The binder covered a mixed surface on RuvA, a bacterial protein that helps drive Holliday junction branch migration. The patch included a largely nonpolar stretch of helix and loop, a neighbouring edge with an exposed proline and methionine, and a polar end bearing arginines and acidic residues.

Target sequence: MISFIKGVLIEKDPTALLIDVNGIGYEVFVPMTTFYTLGDIDSQVSLYTHFVVREDAQQLYGFKSKVDKKVFQELIKVNGIGARTAIAILSGMDSKTLLHCIENKDYALLATVPGIGKKTAERLVYLYKT

Starting binder: DLEAIERLLRRAVRRVRRLIREGRASPEAQRELRRLFRKALRALRKFASTSDPAKRRQARLVFYVYIGMVLDILEEEEDEDDDDD

Predicted complex (target, then binder):
Amino acid sequence: MISFIKGVLIEKDPTALLIDVNGIGYEVFVPMTTFYTLGDIDSQVSLYTHFVVREDAQQLYGFKSKVDKKVFQELIKVNGIGARTAIAILSGMDSKTLLHCIENKDYALLATVPGIGKKTAERLVYLYKT
Amino acid sequence: DLEAIERLLRRAVRRVRRLIREGRASPEAQRELRRLFRKALRALRKFASTSDPAKRRQARLVFYVYIGMVLDILEEEEDEDDDDD
């Protein structure tokens, strides 16, 4: 389990990064809100990560804060929200705002988020409590 | 940033067309992919036609979300159809 990564930024292409960690290149997918906080190529980068292992794929998702990572993890619990969709949602919505909506069961406000309908909003609130 | 958006769209379209042509996507997946592409294209048109920076940022976000959903479906369907089934 890879929970954080620190290295040198080799490539940036929305929404992916290539990070060199002592000679090993890691592809890390990030929200645009994290992407825009990064420096230029060859700068140092440090991210919290979520590691996904599937039968034929291994993927790293990176976040500038633990709150961003937590919200990502809650989003992907919902059937119909994959990792790429969760990254995209976090690209346009402040994670603290989204978390606040979930905590307060604000179904109407949650449903205004692109890709979240009323049923999905209700499922997010339900799963967050468990 | 229009060039990056257009690159993503063209790559996604090519992958979806190949998947459909090869019969590797379920009818439900095909309907959902077409629906999501229409929404992504609508968002792209708004991005291209709007000069208000806040509206441009929102349209770009909407585009990325619908493309993200397309990419999730593509990864799922491509994996499931690797076997001779």

The starting design was an 85-residue minibinder that laid its third helix across this surface, with its first helix alongside. The structures and binding effects described here all came from a structure prediction model, so they are presumably reasonable estimates, but none was measured. Each mutant was built on the best design up to that point, the current lead, and compared with it.

The first mutant, L8M in helix 1, had higher predicted affinity than the starting design. The binder's Leu8 had only grazed the target's Pro14, whereas methionine packed against both Pro14 and Met32. The binder's Arg7 also settled against Pro14. A longer, flexible side chain probably reached this nonpolar edge more easily, and the mutant became the current lead.

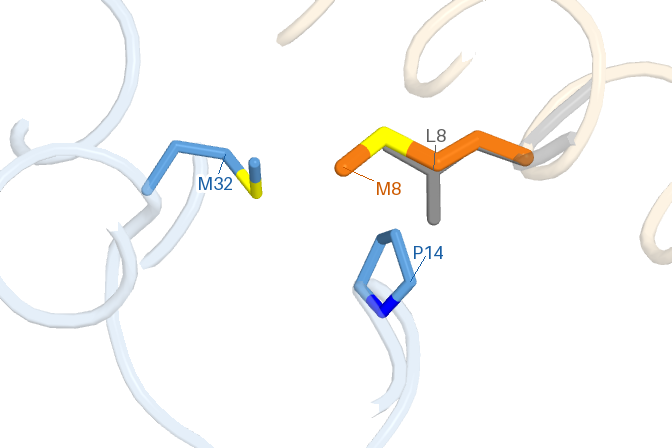
L8M near the target's Pro14 and Met32, with the old binder laid onto the new pose, the old side chain gray, the new one orange and target residues blue. Throughout, dashed lines are the polar contacts of just the one model drawn; some don't hold up in repeat predictions, and the text doesn't count them.

A4M, a turn earlier in the same helix, left predicted binding about the same. Ala4 already rested on the target's Pro14, and methionine extended that contact to Phe35. Meanwhile, the binder's Leu61 lost its packing against the target's Ile89 and Val113, which may have offset any gain. Ala4 stayed.

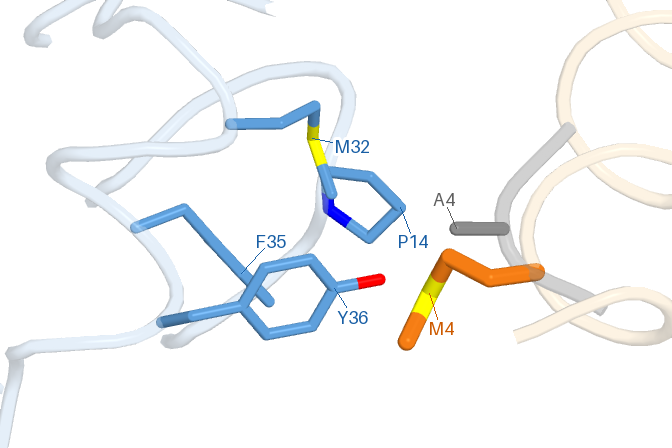
A4M with the target's Pro14, Met32, Phe35 and Tyr36.

D79A, toward the end of helix 3, made no real difference in silico and was not kept. The aspartate had formed a salt bridge with the target's Arg54, while alanine only brushed Arg54 and Asp56. The binder's Leu61 also lost contact with the target's Ile89. The salt bridge seemed dispensable, as solvent-exposed ion pairs often are.

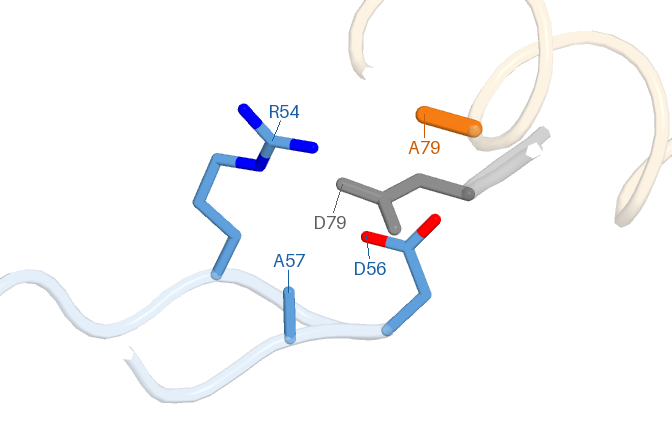
D79A with the target's Arg54, Asp56 and Ala57.

V62N, in helix 3, was predicted to boost binding greatly. In the current lead, Val62 made only glancing contact with the target's Thr112. Asparagine instead packed against Pro114, although the binder's Leu61 lost its contact with the target's Ile89. A compact polar side chain may suit the partly exposed edge of this loop, but the contacts alone did not explain so large a gain. The mutant took over as the current lead.

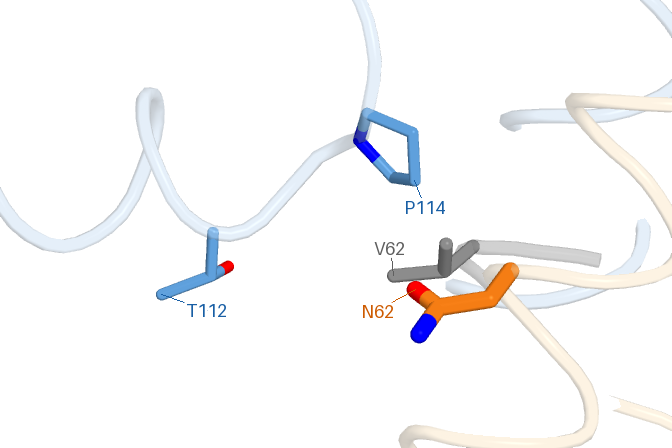
V62N beside the target's Thr112 and Pro114.

M8F was a far poorer predicted binder, so Met8 remained. Phenylalanine lay against the target's Thr15 and gave up methionine's contacts with Pro14 and Met32. In helix 3, the binder's Tyr64 lost the target's Gly92, and Val65 lost the target's Ala88. Together with the leucine result, this suggested that position 8 needed reach and flexibility, which a rigid ring could not supply.

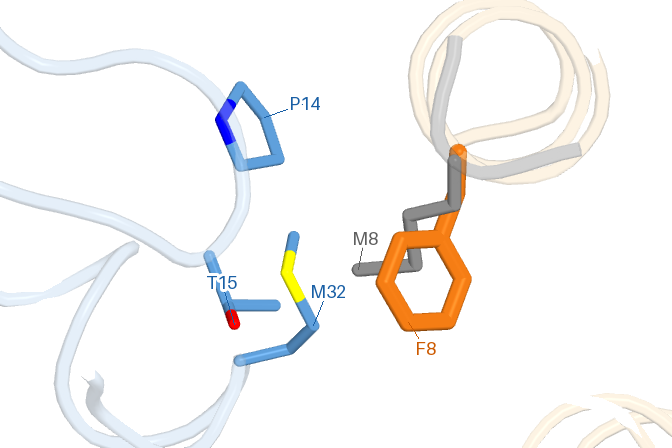
M8F with the target's Pro14, Thr15 and Met32.

With L71Y in helix 3, predicted affinity was essentially unchanged. Leucine and tyrosine both packed against the target's Arg84, whose long side chain offers a surface for aliphatic and aromatic neighbours alike. The ring and hydroxyl found no new partner, and Leu71 was retained.

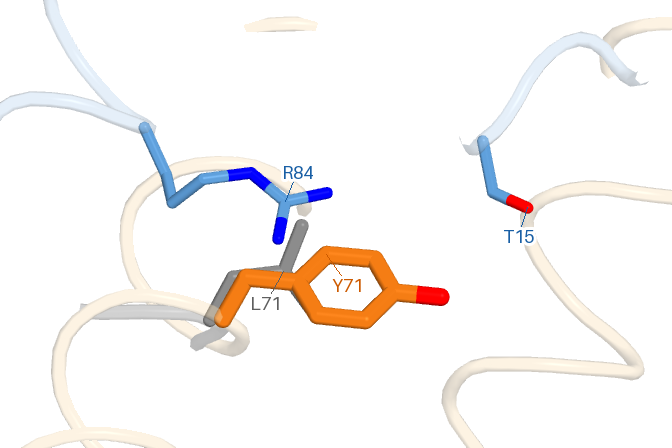
L71Y near the target's Thr15 and Arg84.

D72E underperformed the current lead in silico. The binder's Asp72 had hydrogen-bonded to the backbone of the target's Gly82, Arg84 and Thr85, as well as to the Thr85 side chain. Glutamate kept the Gly82 bond and the Thr85 side-chain bond, but exchanged the Arg84 and Thr85 backbone bonds for one to Ala83. The binder's Met69 also lost its backbone hydrogen bond to Thr85.

This part of the target is the start of a helix, where free backbone NH groups welcome a carboxylate. The extra methylene probably put the charge out of register with them, and Asp72 stayed.

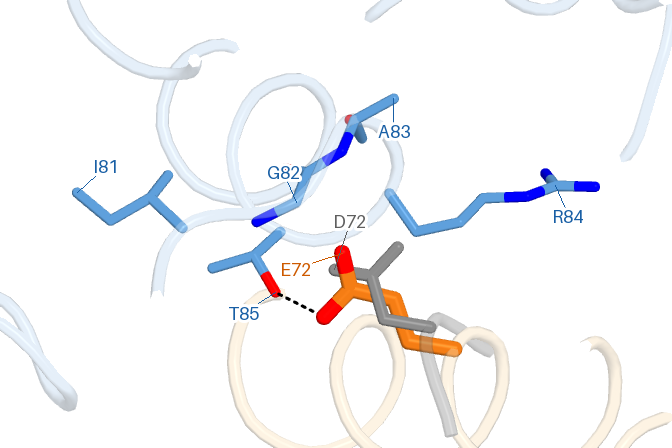
D72E with the target's Ile81, Gly82, Ala83, Arg84 and Thr85.

A4M was tried again, now with Asn62 present, and performed on a par with the current lead in silico. This time methionine added the target's Met32 and Tyr36 to the Pro14 contact that alanine already made. Extra packing at this rim had brought no predicted benefit in either background, so alanine was kept.

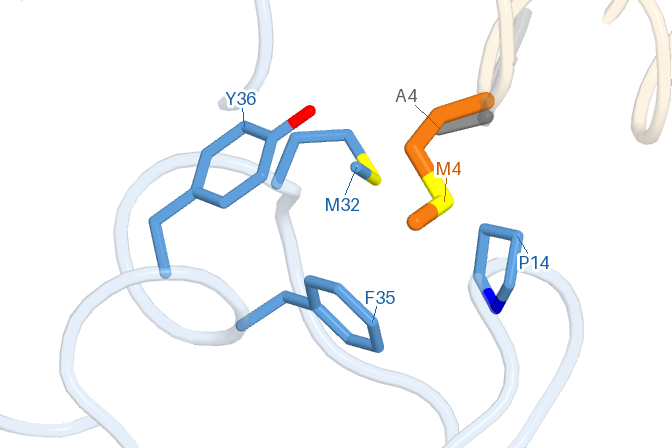
A4M in the Asn62 background, with the target's Pro14, Met32, Phe35 and Tyr36.

The combination of R11L, G68R and L71F was predicted to diminish binding severely. The binder adopted a different pose. In helix 1, Arg11 had formed a salt bridge with the target's Asp13 and packed on Thr15, whereas leucine made no lasting contact. In helix 3, the residue at position 71 moved from the target's Arg84 to Pro14.

The binder's Gly68 had sat just within reach of the target's Arg84, Thr85 and Ala88. Arginine in its place hydrogen-bonded to the backbone of the target's Pro14 and Val30 and packed against Pro14, Thr15 and Met32, with its positive charge near Arg84. A bulky cation may not have fitted where glycine allowed a close approach, but the three mutations could not be judged separately. None was kept.

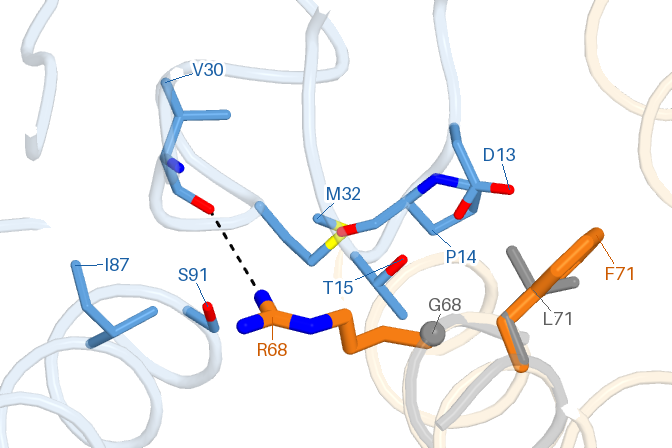
G68R and L71F, with the old binder laid onto the new pose, among target residues including Pro14, Thr15, Val30 and Met32.

A mutant carrying R11Q, V16A and D82A outperformed the current lead in silico. Gln11 gave up arginine's salt bridge with the target's Asp13, but kept the packing on Thr15 and added a hydrogen bond to it. Binder position 16, in helix 1, made no persistent target contact as valine or alanine. Near the end of helix 3, Ala82 packed against the target's Asp56, where aspartate had made no stable contact.

The binder's Glu75 also gained packing on the target's Arg54, and Glu78 formed a salt bridge with that arginine. Removing a negative charge near Asp56 may have let the helix end settle, though no single mutation could be credited. All three went into the new current lead.

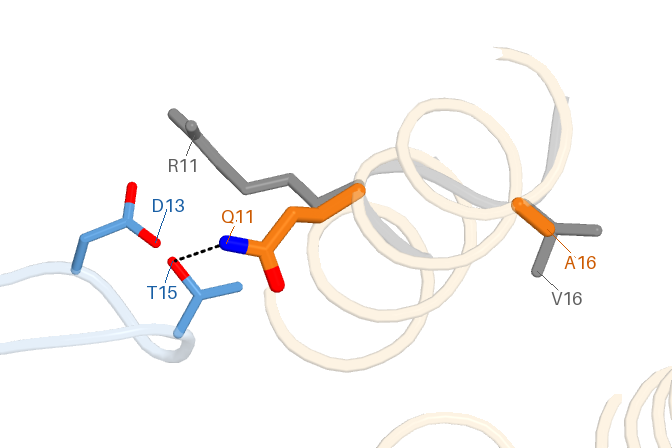
R11Q and V16A, with the target's Asp13 and Thr15.

Predicted affinity was lower with N62L. Leucine packed on the target's Thr112 instead of Pro114. Nearby, the binder's Gln58 lost its hydrogen bond to the Thr112 backbone, Val65 lost the target's Ala88, and Tyr66 lost Pro114. New contacts from the binder's Gln58 and Leu61 to the target's Leu109, and from Met69 to Pro114, apparently did not compensate. Both branched nonpolar residues tried here had fared worse than asparagine, perhaps because they seated the helix less well against this loop. Asn62 stayed.

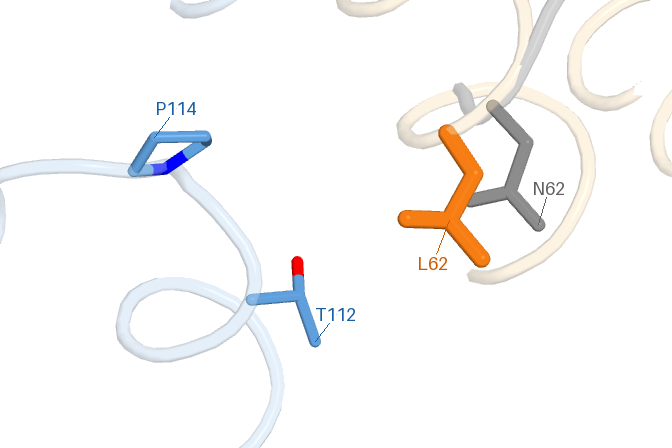
N62L beside the target's Thr112 and Pro114.

D85Q, at the binder's C-terminus, had no appreciable effect on predicted binding. Neither side chain held any contact with the target, so the charge on this tail residue probably mattered little. The current lead was unchanged.

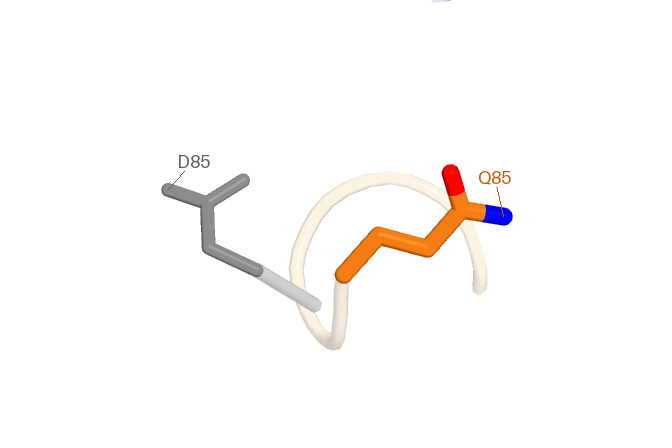
D85Q, with no target residue close enough to be drawn.

L61I, in helix 3, underperformed by a wide margin in silico. Leu61 had packed against the target's Gly92 and Val113, and isoleucine retained only Gly92. Farther away, the binder's Met8 lost the target's Met32, and Glu78 lost its salt bridge with the target's Arg54. Isoleucine has the same volume as leucine but branches nearer the backbone, which may have shifted the binder on this close-fitting surface. Leucine was kept.

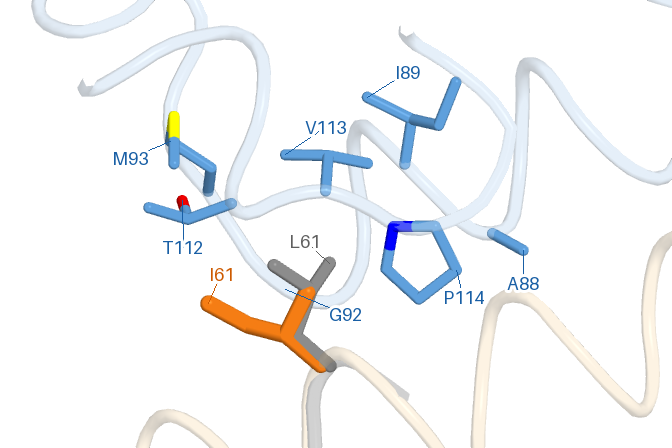
L61I among the target's Ala88, Ile89, Gly92, Met93, Thr112, Val113 and Pro114.

E77S was neither a better nor a poorer predicted binder and was set aside. Although position 77 lay in helix 3 among residues that met the target, neither glutamate nor serine engaged it, consistent with a side chain facing away from the interface.

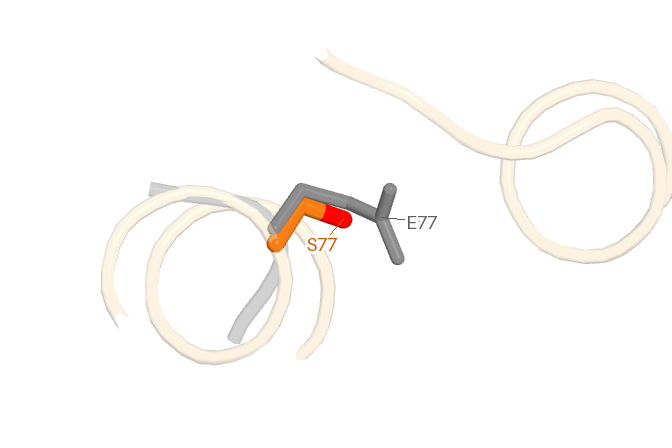
E77S, with no target residue near enough to appear.

R15L, in helix 1, left predicted affinity about where it was. The binder's Arg15 had placed a positive charge near the target's Arg84, and leucine removed it without making a contact of its own. The salt bridge between the binder's Glu78 and the target's Arg54 also disappeared. Either the repulsion was weak or the changes cancelled, and Arg15 remained.

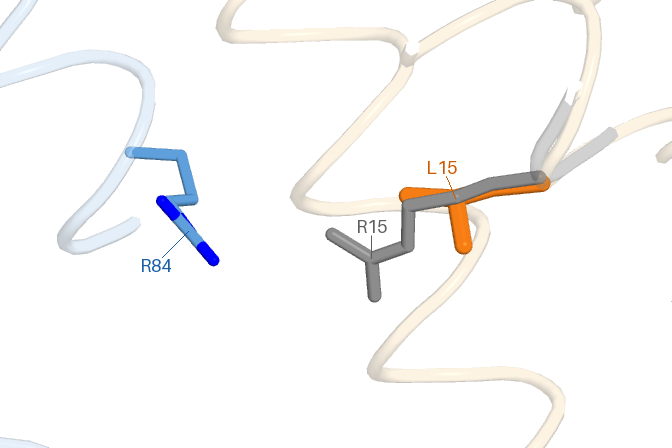
R15L near the target's Arg84.

D1N, at the binder's N-terminus, also matched the current lead in silico. Asp1 had a backbone hydrogen bond to the target's Tyr36, which asparagine only skimmed. A bond at a mobile chain end probably contributed little, and the mutation was not adopted.

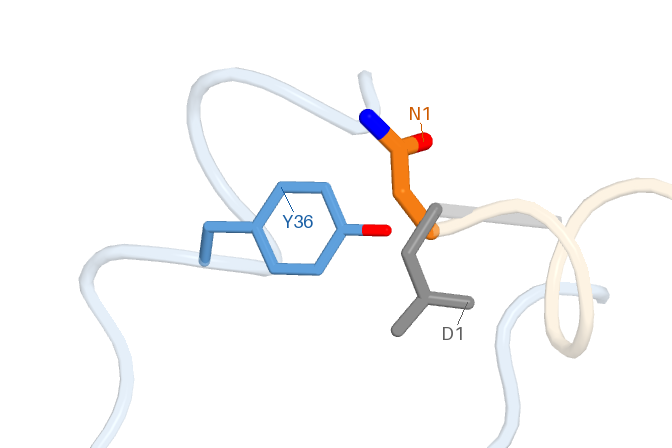
D1N next to the target's Tyr36.

Y64E, in helix 3, gave much lower predicted affinity. Tyr64 had spread across the target's Met32, Ala88, Ser91 and Gly92, while glutamate touched only Ala88. The binder's Met8 came away from the target's Pro14 and Met32, and Glu75 lost its packing on the target's Arg54, although Leu61 gained contact with the target's Pro114. Replacing a broad ring with a charge probably left this largely nonpolar patch poorly covered and weakened the support for helix 1. Tyr64 stayed.

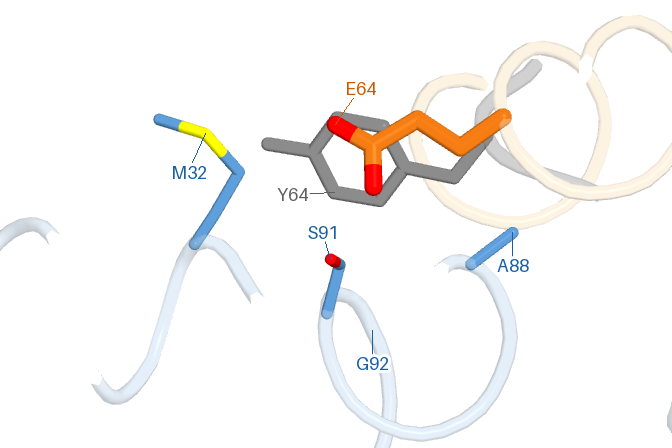
Y64E with the target's Met32, Ala88, Ser91 and Gly92.

Combining E75R, D79S and A82G in helix 3 produced a far poorer predicted binder. The model could not place it with confidence, so its new contacts could not be interpreted. In the current lead, Glu75 formed a salt bridge with the target's Arg84, a backbone hydrogen bond with Arg54 and a hydrogen bond with Gln59. The binder's Asp79 paired with Arg54, and Ala82 rested on the target's Asp56.

Reversing the charge between two target arginines was a plausible cause, especially since D79A had been tolerated earlier. Serine and glycine could also have loosened the helix, however, and the effects were not separated. The mutant was dropped.

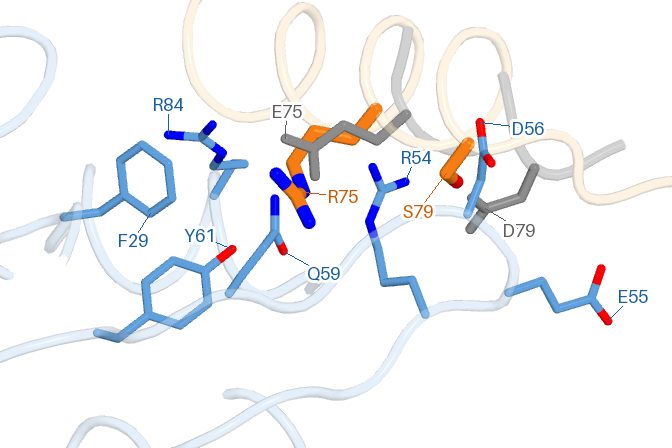
E75R and D79S, with the mutant laid onto the earlier design's pose, near target residues including Arg54, Asp56, Gln59 and Arg84.

The best design overall carried L8M, R11Q, V16A, V62N and D82A. It was a far better predicted binder than the starting design, and its interface was modelled with confidence.

Final binder: DLEAIERMLRQAVRRARRLIREGRASPEAQRELRRLFRKALRALRKFASTSDPAKRRQARLNFYVYIGMVLDILEEEEDEDADDD

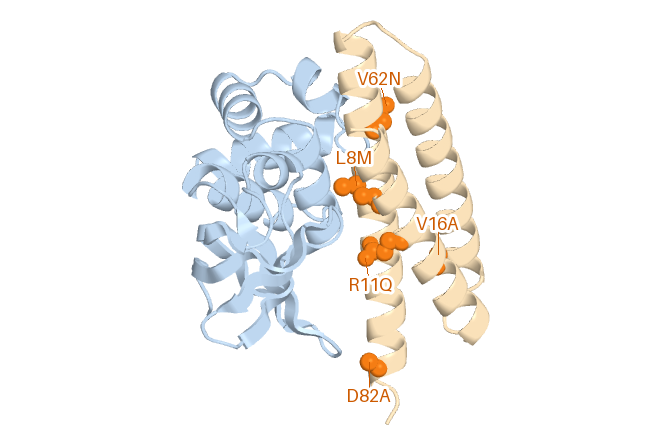
The whole final complex, with the target pale blue, the binder pale orange and side chains that differ from the start shown as orange spheres.

For this target, the predictions favored a closely fitted helix 3. On the nonpolar stretch, that meant leucine at binder position 61 against the target's Gly92 and Val113, a broad ring like Tyr64 over the target's Met32 and Ala88, and a compact polar asparagine at 62 beside the target's Pro114. The binder's Val65 packed between these contacts but was never varied. Helix 1 did best with a flexible methionine at 8, reaching the target's Pro14 and Met32.

At the polar end, the predictions favored the short carboxylate of the binder's Asp72 against the target backbone from Gly82 to Thr85. With less certainty, since these were changed only in groups, they supported a tiny residue at binder position 68, an acid at 75 between the target's arginines, glutamine at 11 and alanine at 82.

The substitutions to avoid, on these predictions, were a rigid ring at binder position 8, beta-branching at 61, branched nonpolar residues at 62, an acid at 64 and a longer acid at 72. Added bulk at 4 or 71, and the changes tried at 15, 77 and the chain ends, offered no predicted gain.